The target was a four helix bundle protein from Candidatus Wildermuthbacteria, possibly a single domain of it.

Target sequence: MNLNRWKTFTKSQQLLMIGSEIMRANVWQRKDDEKFLGALERGMHLIKLCQLDEKWQNAKAMLAGLQEEFQKFSTKSRVDDTSVLYRAL

Starting nanobody, numbered sequentially along the chain: QVQLVESGGGLVQPGGSLRLSCAASGFTFDHYSGAWFRQAPGKEREGVSWLYSLIGRTTYVDSVKDRFTISRHNANNTVYLQMNMLKPEDTAIYYCAAQGPTRFRRGAEEYDYWGQGTQVTVSS

In silico complex, binder last:
Amino acid sequence: MNLNRWKTFTKSQQLLMIGSEIMRANVWQRKDDEKFLGALERGMHLIKLCQLDEKWQNAKAMLAGLQEEFQKFSTKSRVDDTSVLYRAL
Amino acid sequence: QVQLVESGGGLVQPGGSLRLSCAASGFTFDHYSGAWFRQAPGKEREGVSWLYSLIGRTTYVDSVKDRFTISRHNANNTVYLQMNMLKPEDTAIYYCAAQGPTRFRRGAEEYDYWGQGTQVTVSS
Repeated sequence: MNLNRWKTFTKSQQLLMIGSEIMRANVWQRKDDEKFLGALERGMHLIKLCQLDEKWQNAKAMLAGLQEEFQKFSTKSRVDDTSVLYRAL
Repeated sequence: QVQLVESGGGLVQPGGSLRLSCAASGFTFDHYSGAWFRQAPGKEREGVSWLYSLIGRTTYVDSVKDRFTISRHNANNTVYLQMNMLKPEDTAIYYCAAQGPTRFRRGAEEYDYWGQGTQVTVSS
């Protein structure tokens, strides 16, 4: 997904796509590490695309917080259910 | 023009160490996932180590776990492979590879950019 393609989606569609990667991470958490990490990597990419999309100019703190939570699940021994990321949307 | 250039290969005794470097131009590793692959004579190219660039995770094939470390230095746009406690079975041509984050998969067919390789030989 490139930025130009991303900008053609509404904010609601963009949130749904991020939520889909969160759901994939939740399905694979502690079951398949490759699929779990892949979902987090793809989700992080979409969050960064939102940070470059003017539709999100008034939501910078929310996007930064979501990015930080993705990092906590990916780089720490956090074992919490990743569904908390979905609730943050 | 995208380019990956490996260096740091050579001849080393069993138990020794080497550090491979992969310098990139035409893209940045802070947006592309780097990996190391290797190919021994008469064998298929196999994945060795993978860097998840956006989430900052590293993963390894079981045979090199706790001996090899992949890392990234954004200031010089370089990915490294620190190889410790080297064994004769680590002898291979080592290739650096890169892919964008949207298709993250571990297979060699998922990687768009490749270096020409650097020889590592572990022999007494």

All structures and all effects of sequence changes described here were computed predictions, not measurements.

The first variant introduced Leu54→Phe in CDR2 and Thr102→Glu in CDR3 of a nanobody that had no reliable pose, and hence no assignable contacts. The predicted binding outlook was positive. Phe54 lay against target Glu41, Met44, His45 and Lys48, its backbone hydrogen-bonding to Glu41, while Glu102 bonded to the backbone of target Met1. Either substitution could have anchored the complex, and this variant became the incumbent.

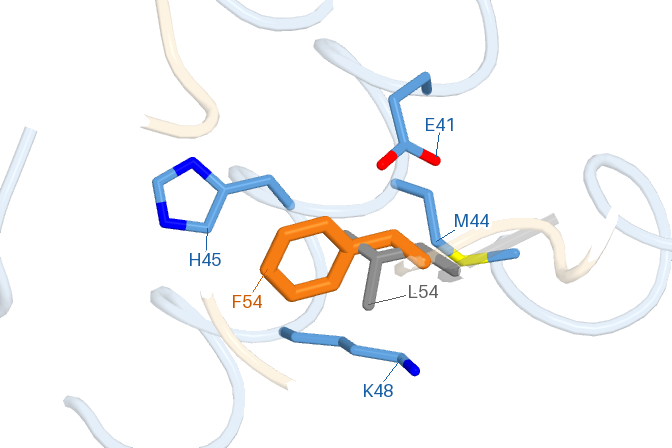
Leu54→Phe beside Glu41, Met44, His45 and Lys48, with the old side chain gray, the new one orange and target residues blue. In every panel, a dashed line is a polar contact in that particular model; the description keeps to bonds found in a majority of the models.

Glu102→Met then replaced the side chain bonded to target Met1. So edited, the nanobody was expected to bind less strongly. No dependable pose remained, perhaps because methionine could not substitute for the carboxylate as a hydrogen-bond acceptor.

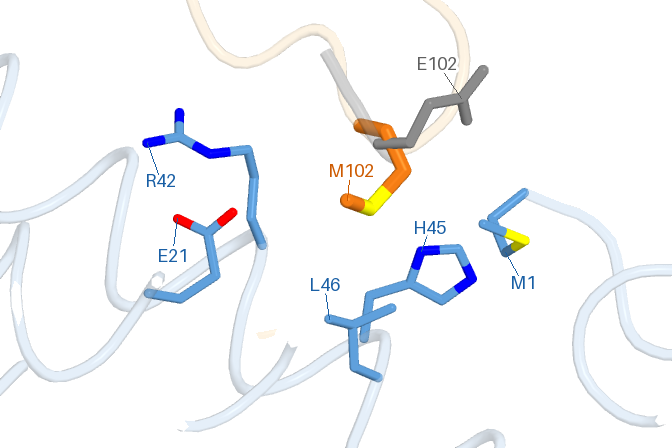
Glu102→Met with target Met1, Glu21, Arg42, His45 and Leu46.

Phe54→Asn, Ile55→Leu and Arg106→Asp were combined next. Phe54 and Ile55 had covered the surface around target Glu41 and Met44, and Arg106 had rested on target Glu34. The modelled hold loosened greatly, and the pose became uncertain. Lost nonpolar contact or a new acid near Glu34 could each have contributed.

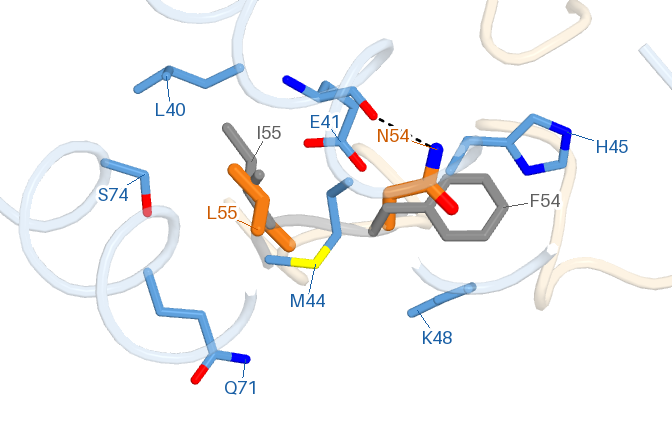
Phe54→Asn and Ile55→Leu near target Leu40, Glu41, Met44 and His45.

Arg106→Gly removed the side chain resting on target Glu34. This variant was predicted to outperform the incumbent, and succeeded it. Gly106 only grazed target Arg24 and Arg42, but the nanobody shifted: its Trp50 gained packing and a hydrogen bond with Glu34, and its Tyr52 met target Gly38. Removing the arginine apparently let CDR2 settle closer, although Glu102 lost its bond to Met1.

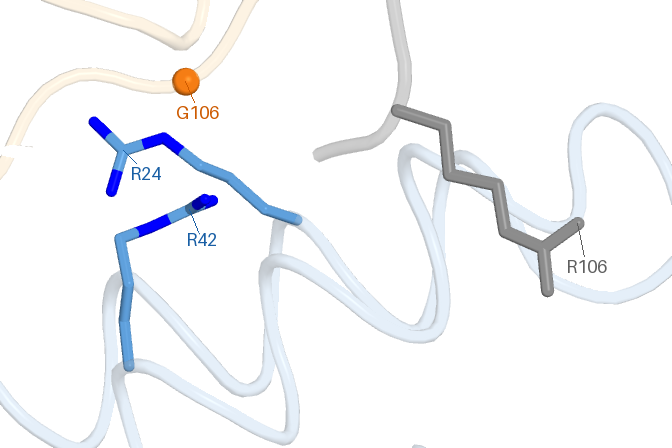
Arg106→Gly with target Arg24 and Arg42, the old binder laid onto the new pose.

Ser53→Asn, Glu102→Tyr and Tyr111→Val followed. Ser53 had bonded through its backbone to target Glu41, while the other two had brushed target Arg5 and Glu34, respectively. Predicted binding worsened. Asn53 kept the backbone bond, Tyr102 reached target Arg42 and His45, and Val111 made no lasting contact. The pose moved, however, breaking the nanobody's Ser33 link to Glu41 and Trp50 links to Glu34, losses that may have outweighed the gains.

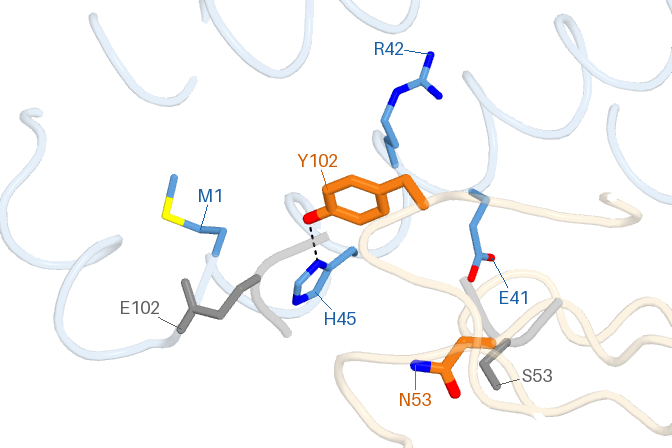
Glu102→Tyr and Ser53→Asn with target Met1, Glu41, Arg42 and His45.

Another variant carried Ser33→Tyr, Phe54→Tyr and Arg105→Asp. Ser33 and Phe54 had both engaged target Glu41, whereas Arg105 had skimmed target Arg24 and Arg42. The computed outlook was strongly negative, with no credible pose. Crowding around Glu41 was plausible, but no substitution was tested separately.

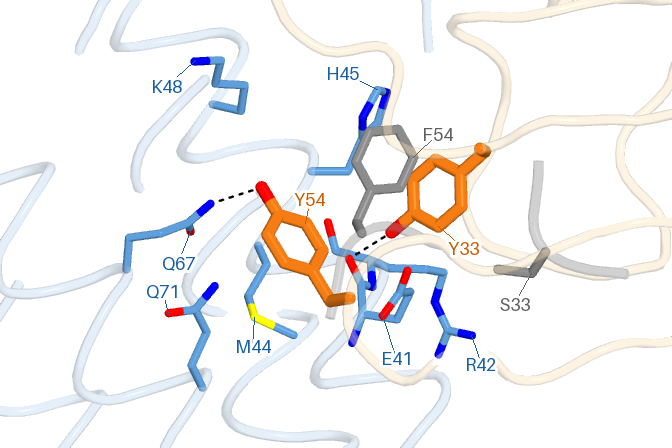
Phe54→Tyr and Ser33→Tyr near target Glu41, Met44, His45 and Lys48.

Arg105→Ser shortened the residue skimming target Arg24 and Arg42. The edited nanobody was expected to bind about as strongly, and the incumbent stayed. Ser105 still brushed Arg24, suggesting that the arginine had contributed little at this peripheral position.

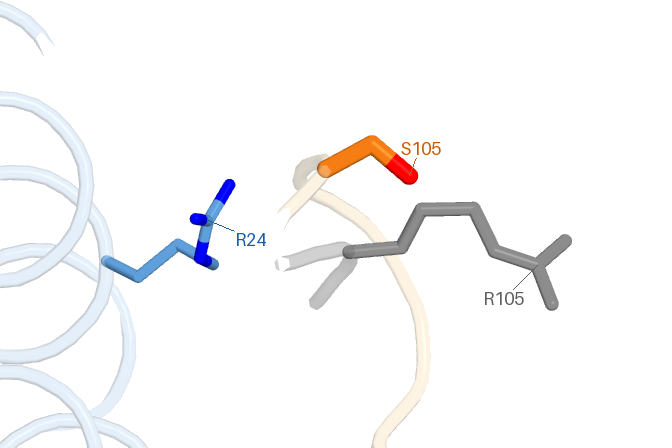
Arg105→Ser beside target Arg24.

Gly106→Lys placed a long, cationic side chain where glycine had grazed target Arg24 and Arg42. The predicted hold loosened. Lys106 leaned on target Glu34, and in the shifted pose the nanobody's Trp50 lost Glu34 and its Ser33 lost Glu41. Despite its complementary charge, lysine seemed to displace more useful contacts.

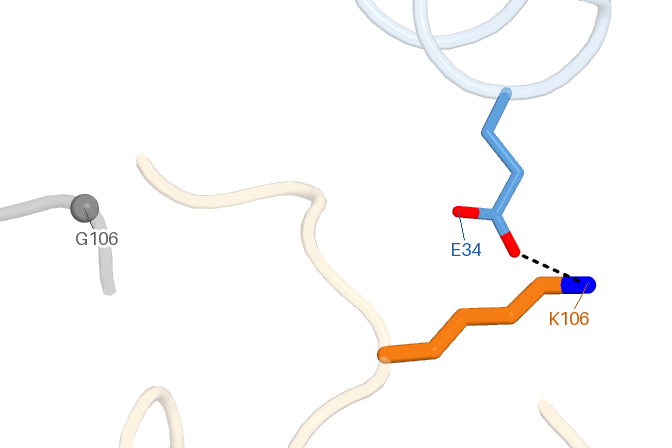
Gly106→Lys beside target Glu34, the old binder laid onto the new pose.

Gly106→Lys was then paired with Arg103→Ser, at a position without persistent target contact. The pair was predicted to perform worse than the incumbent. Ser103 stayed clear of the target, and Lys106 again settled on Glu34, adding a backbone hydrogen bond. Nanobody Trp50 and Tyr52 lost contacts, so the serine evidently did not offset the lysine.

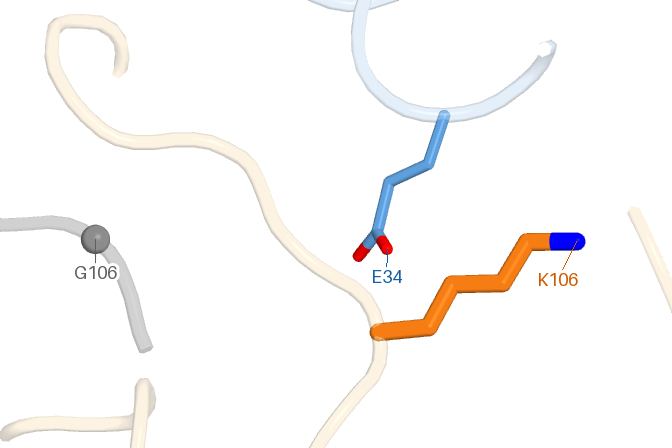
Gly106→Lys, from the paired variant, beside target Glu34.

Tyr52→Thr came with Glu102→Met. Tyr52 had covered target Leu37, Gly38 and Glu41 and bonded to the Glu34 backbone, while Glu102 had just reached target Arg5. Modelled binding worsened sharply, leaving no trustworthy pose. Threonine probably could not span the helical surface as the ring had, though Met102 had already been unfavorable alone.

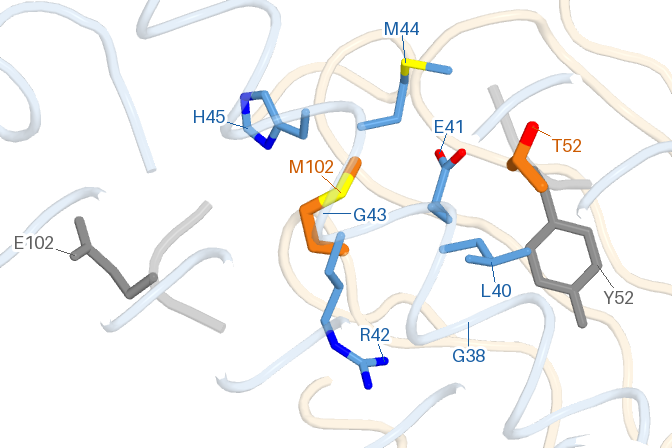
Tyr52→Thr and Glu102→Met near target Gly38, Glu41, Arg42 and His45, laid onto the earlier pose.

Tyr52→His altered the same ring, alongside Ala108→Val and Tyr111→Lys, whose original residues had lightly touched target Lys35 and Glu34, respectively. The predicted outlook was very poor, and the complex could not be placed reliably. Histidine's shorter reach was a possible cause, inseparable from the two CDR3 substitutions.

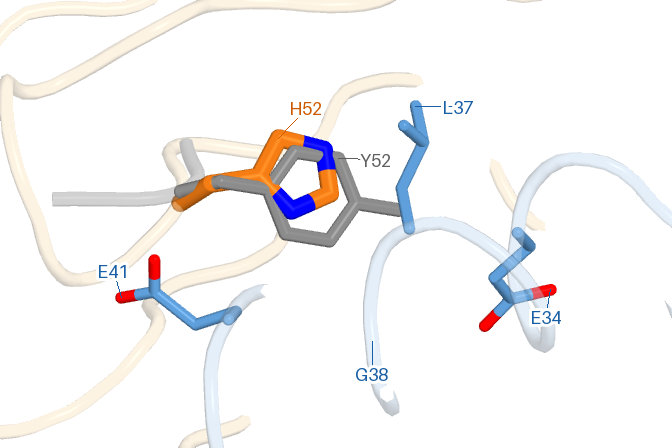
Tyr52→His with target Glu34, Leu37, Gly38 and Glu41, laid onto the earlier pose.

Gly106→Trp put a large aromatic group at the position bordering target Arg24 and Arg42. This nanobody was expected to bind less strongly. Trp106 lay against target Glu34 and bonded to it through the backbone. Like arginine and lysine, it suggested that bulk directed from here toward Glu34 was unhelpful, whatever its charge.

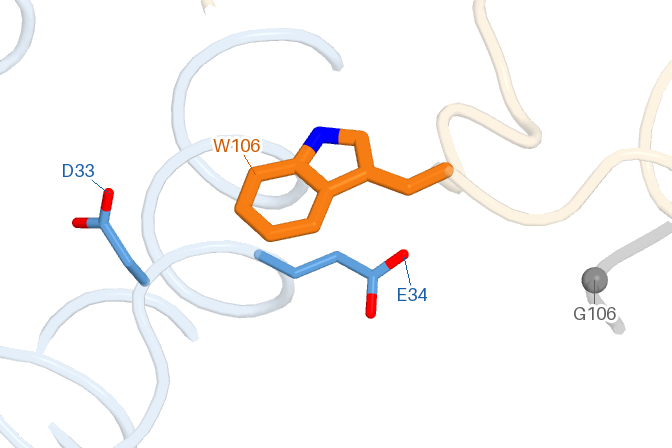
Gly106→Trp beside target Asp33 and Glu34.

Ser33→Pro, in CDR1, was combined with Arg103→Ser and Gly106→Lys. Ser33 had hydrogen-bonded to target Glu41; the other two had made little or no contact. The modelled hold tightened, and all three were carried into a new incumbent. Pro33 nestled against Glu41, Ser103 grazed target Arg42, and Lys106 brushed target Arg24 instead of occupying Glu34. Nanobody Phe104 gained target His45, Gly107 bonded to Arg42, and Glu109 took over the Arg42 salt bridge from Glu110. Because the other two substitutions had fared worse without it, proline made the difference, perhaps by stiffening the base of CDR1.

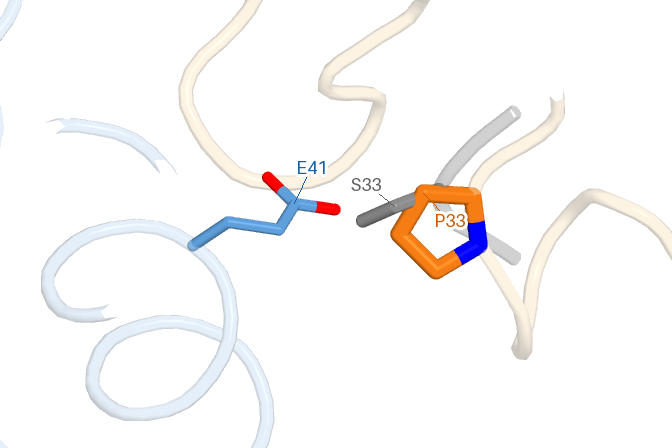
Ser33→Pro beside target Glu41.

Gly100→Ser and Glu102→Met changed two residues that had no persistent contact in this incumbent. The variant was predicted to perform far worse, and lacked a convincing pose. The contacts did not explain this; an altered CDR3 conformation was one possibility.

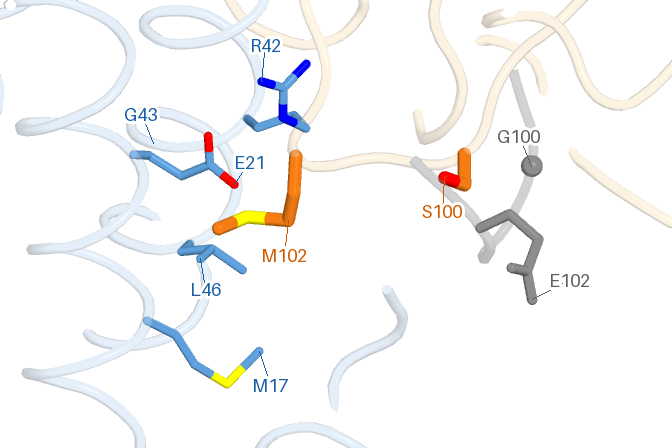
Glu102→Met and Gly100→Ser near target Met17, Glu21, Arg42 and Leu46, laid onto the earlier pose.

Ser53→Thr added a methyl group to a residue whose backbone bonded to target Glu41. Predicted binding worsened. That bond survived, and new contacts formed with target Glu34 and Lys35, but nanobody Gly107 and Glu109 both released Arg42, and Phe54 left Lys48. The branched side chain may have nudged the loops out of register.

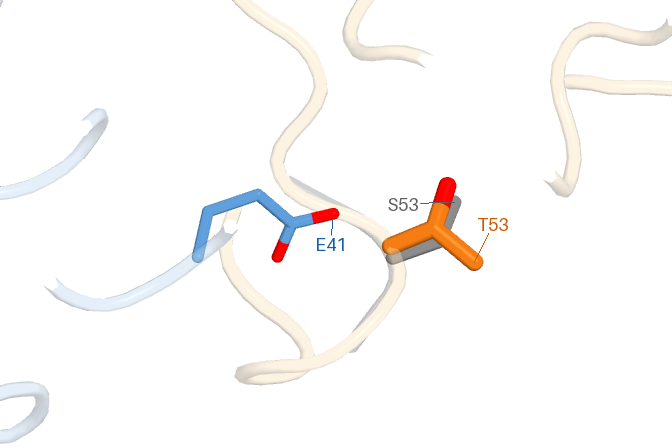
Ser53→Thr beside target Glu41.

Phe29→Leu, Ser53→Thr and Glu102→Met were tried together; of the original residues, only Ser53 had steadily touched the target, at Glu41. The computed outlook was strongly negative. Leu29 reached target Leu49, Thr53 kept its bond, and Met102 grazed Arg42. The nanobody moved, its Pro33 leaving Glu41, its Tyr32 and Phe104 leaving Met1, and its Lys106 returning to Glu34. Two of these substitutions had been unfavorable alone, so the role of Leu29 remained unclear.

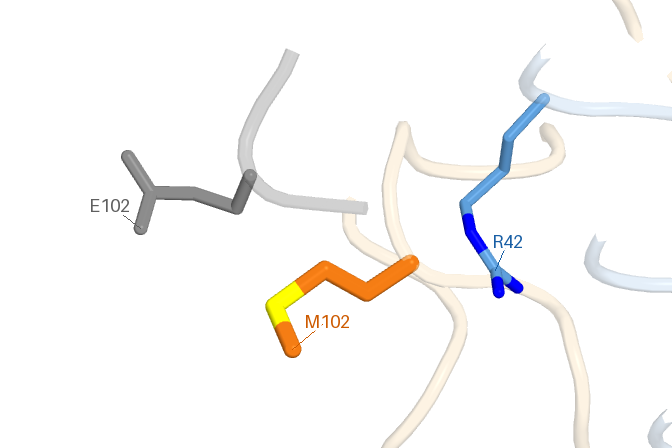
Glu102→Met beside target Arg42, the old binder laid onto the new pose.

Thr59→Val and Glu109→Gln replaced a residue brushing target Leu37 and the salt-bridge partner of target Arg42. With these substitutions, weaker binding was expected. Val59 rested on target Glu34 and Gln109 hydrogen-bonded to it, while nanobody Arg105 approached the like-charged target Arg5. Losing the charge pair was a likely cost, though it was not isolated.

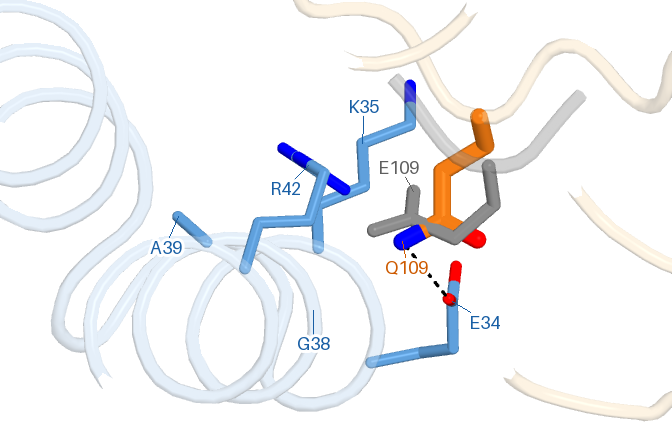
Glu109→Gln with target Glu34, Lys35, Gly38, Ala39 and Arg42.

Glu102→Met was also paired with Phe104→Ser. Glu102 had lacked steady contact, whereas Phe104 had spanned target Met1, Arg42, His45 and Leu46. The predicted hold loosened greatly. Neither new residue engaged the target, and the shifted nanobody lost its Gly107 and Glu109 links to Arg42. The ring may have anchored CDR3, although Met102 confounded that reading.

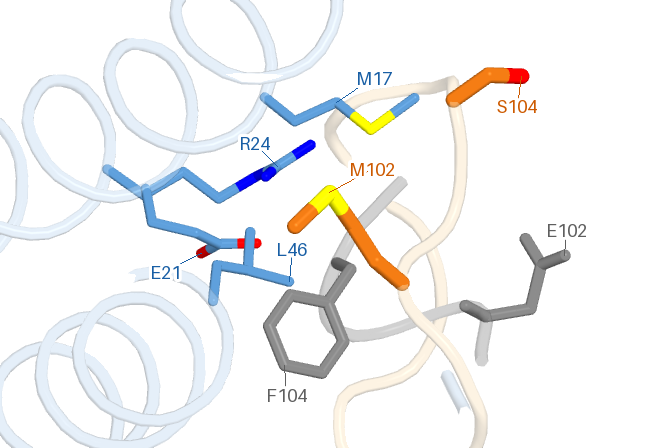
Phe104→Ser and Glu102→Met with target Met17, Glu21, Arg24 and Leu46.

The best design overall carried Ser33→Pro, Leu54→Phe, Thr102→Glu, Arg103→Ser and Gly106→Lys, this position having begun as arginine. It was predicted to bind far better than the starting nanobody, although its interface was modelled with only moderate confidence.

Final sequence: QVQLVESGGGLVQPGGSLRLSCAASGFTFDHYPGAWFRQAPGKEREGVSWLYSFIGRTTYVDSVKDRFTISRHNANNTVYLQMNMLKPEDTAIYYCAAQGPESFRKGAEEYDYWGQGTQVTVSS

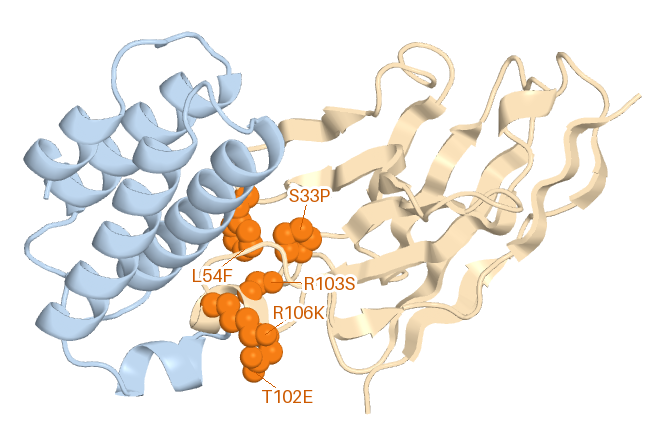
The final complex, with the target pale blue, the binder pale orange and side chains that differ from the start as orange spheres.

The predictions favored a binder that covered the target helix from Glu34 to Lys48, centered on Glu41. In CDR2, this meant aromatic side chains at Trp50, Tyr52 and Phe54, a nonpolar Ile55 lying over target Leu37, Leu40 and Met44, and a small Ser53, with the backbone of residues 53 to 55 bonding to Glu41. Proline at nanobody position 33 completed that patch. In CDR3, they favored an aromatic Phe104 against target Met1, His45 and Leu46, an acidic Glu109 opposite Arg42, and Gly107 backbone bonds to Arg24 and Arg42. Several of these preferences rested on modelled contacts or combined substitutions alone.

Position 105 tolerated serine, but the predictions disfavored threonine at 53, methionine at 102, and variants that shrank the aromatic residues. Large side chains at 106 fared poorly when they settled on target Glu34, and lysine was accommodated only alongside Pro33. Added contacts with Glu34 did not make up for a weakened grip on Glu41 or Arg42.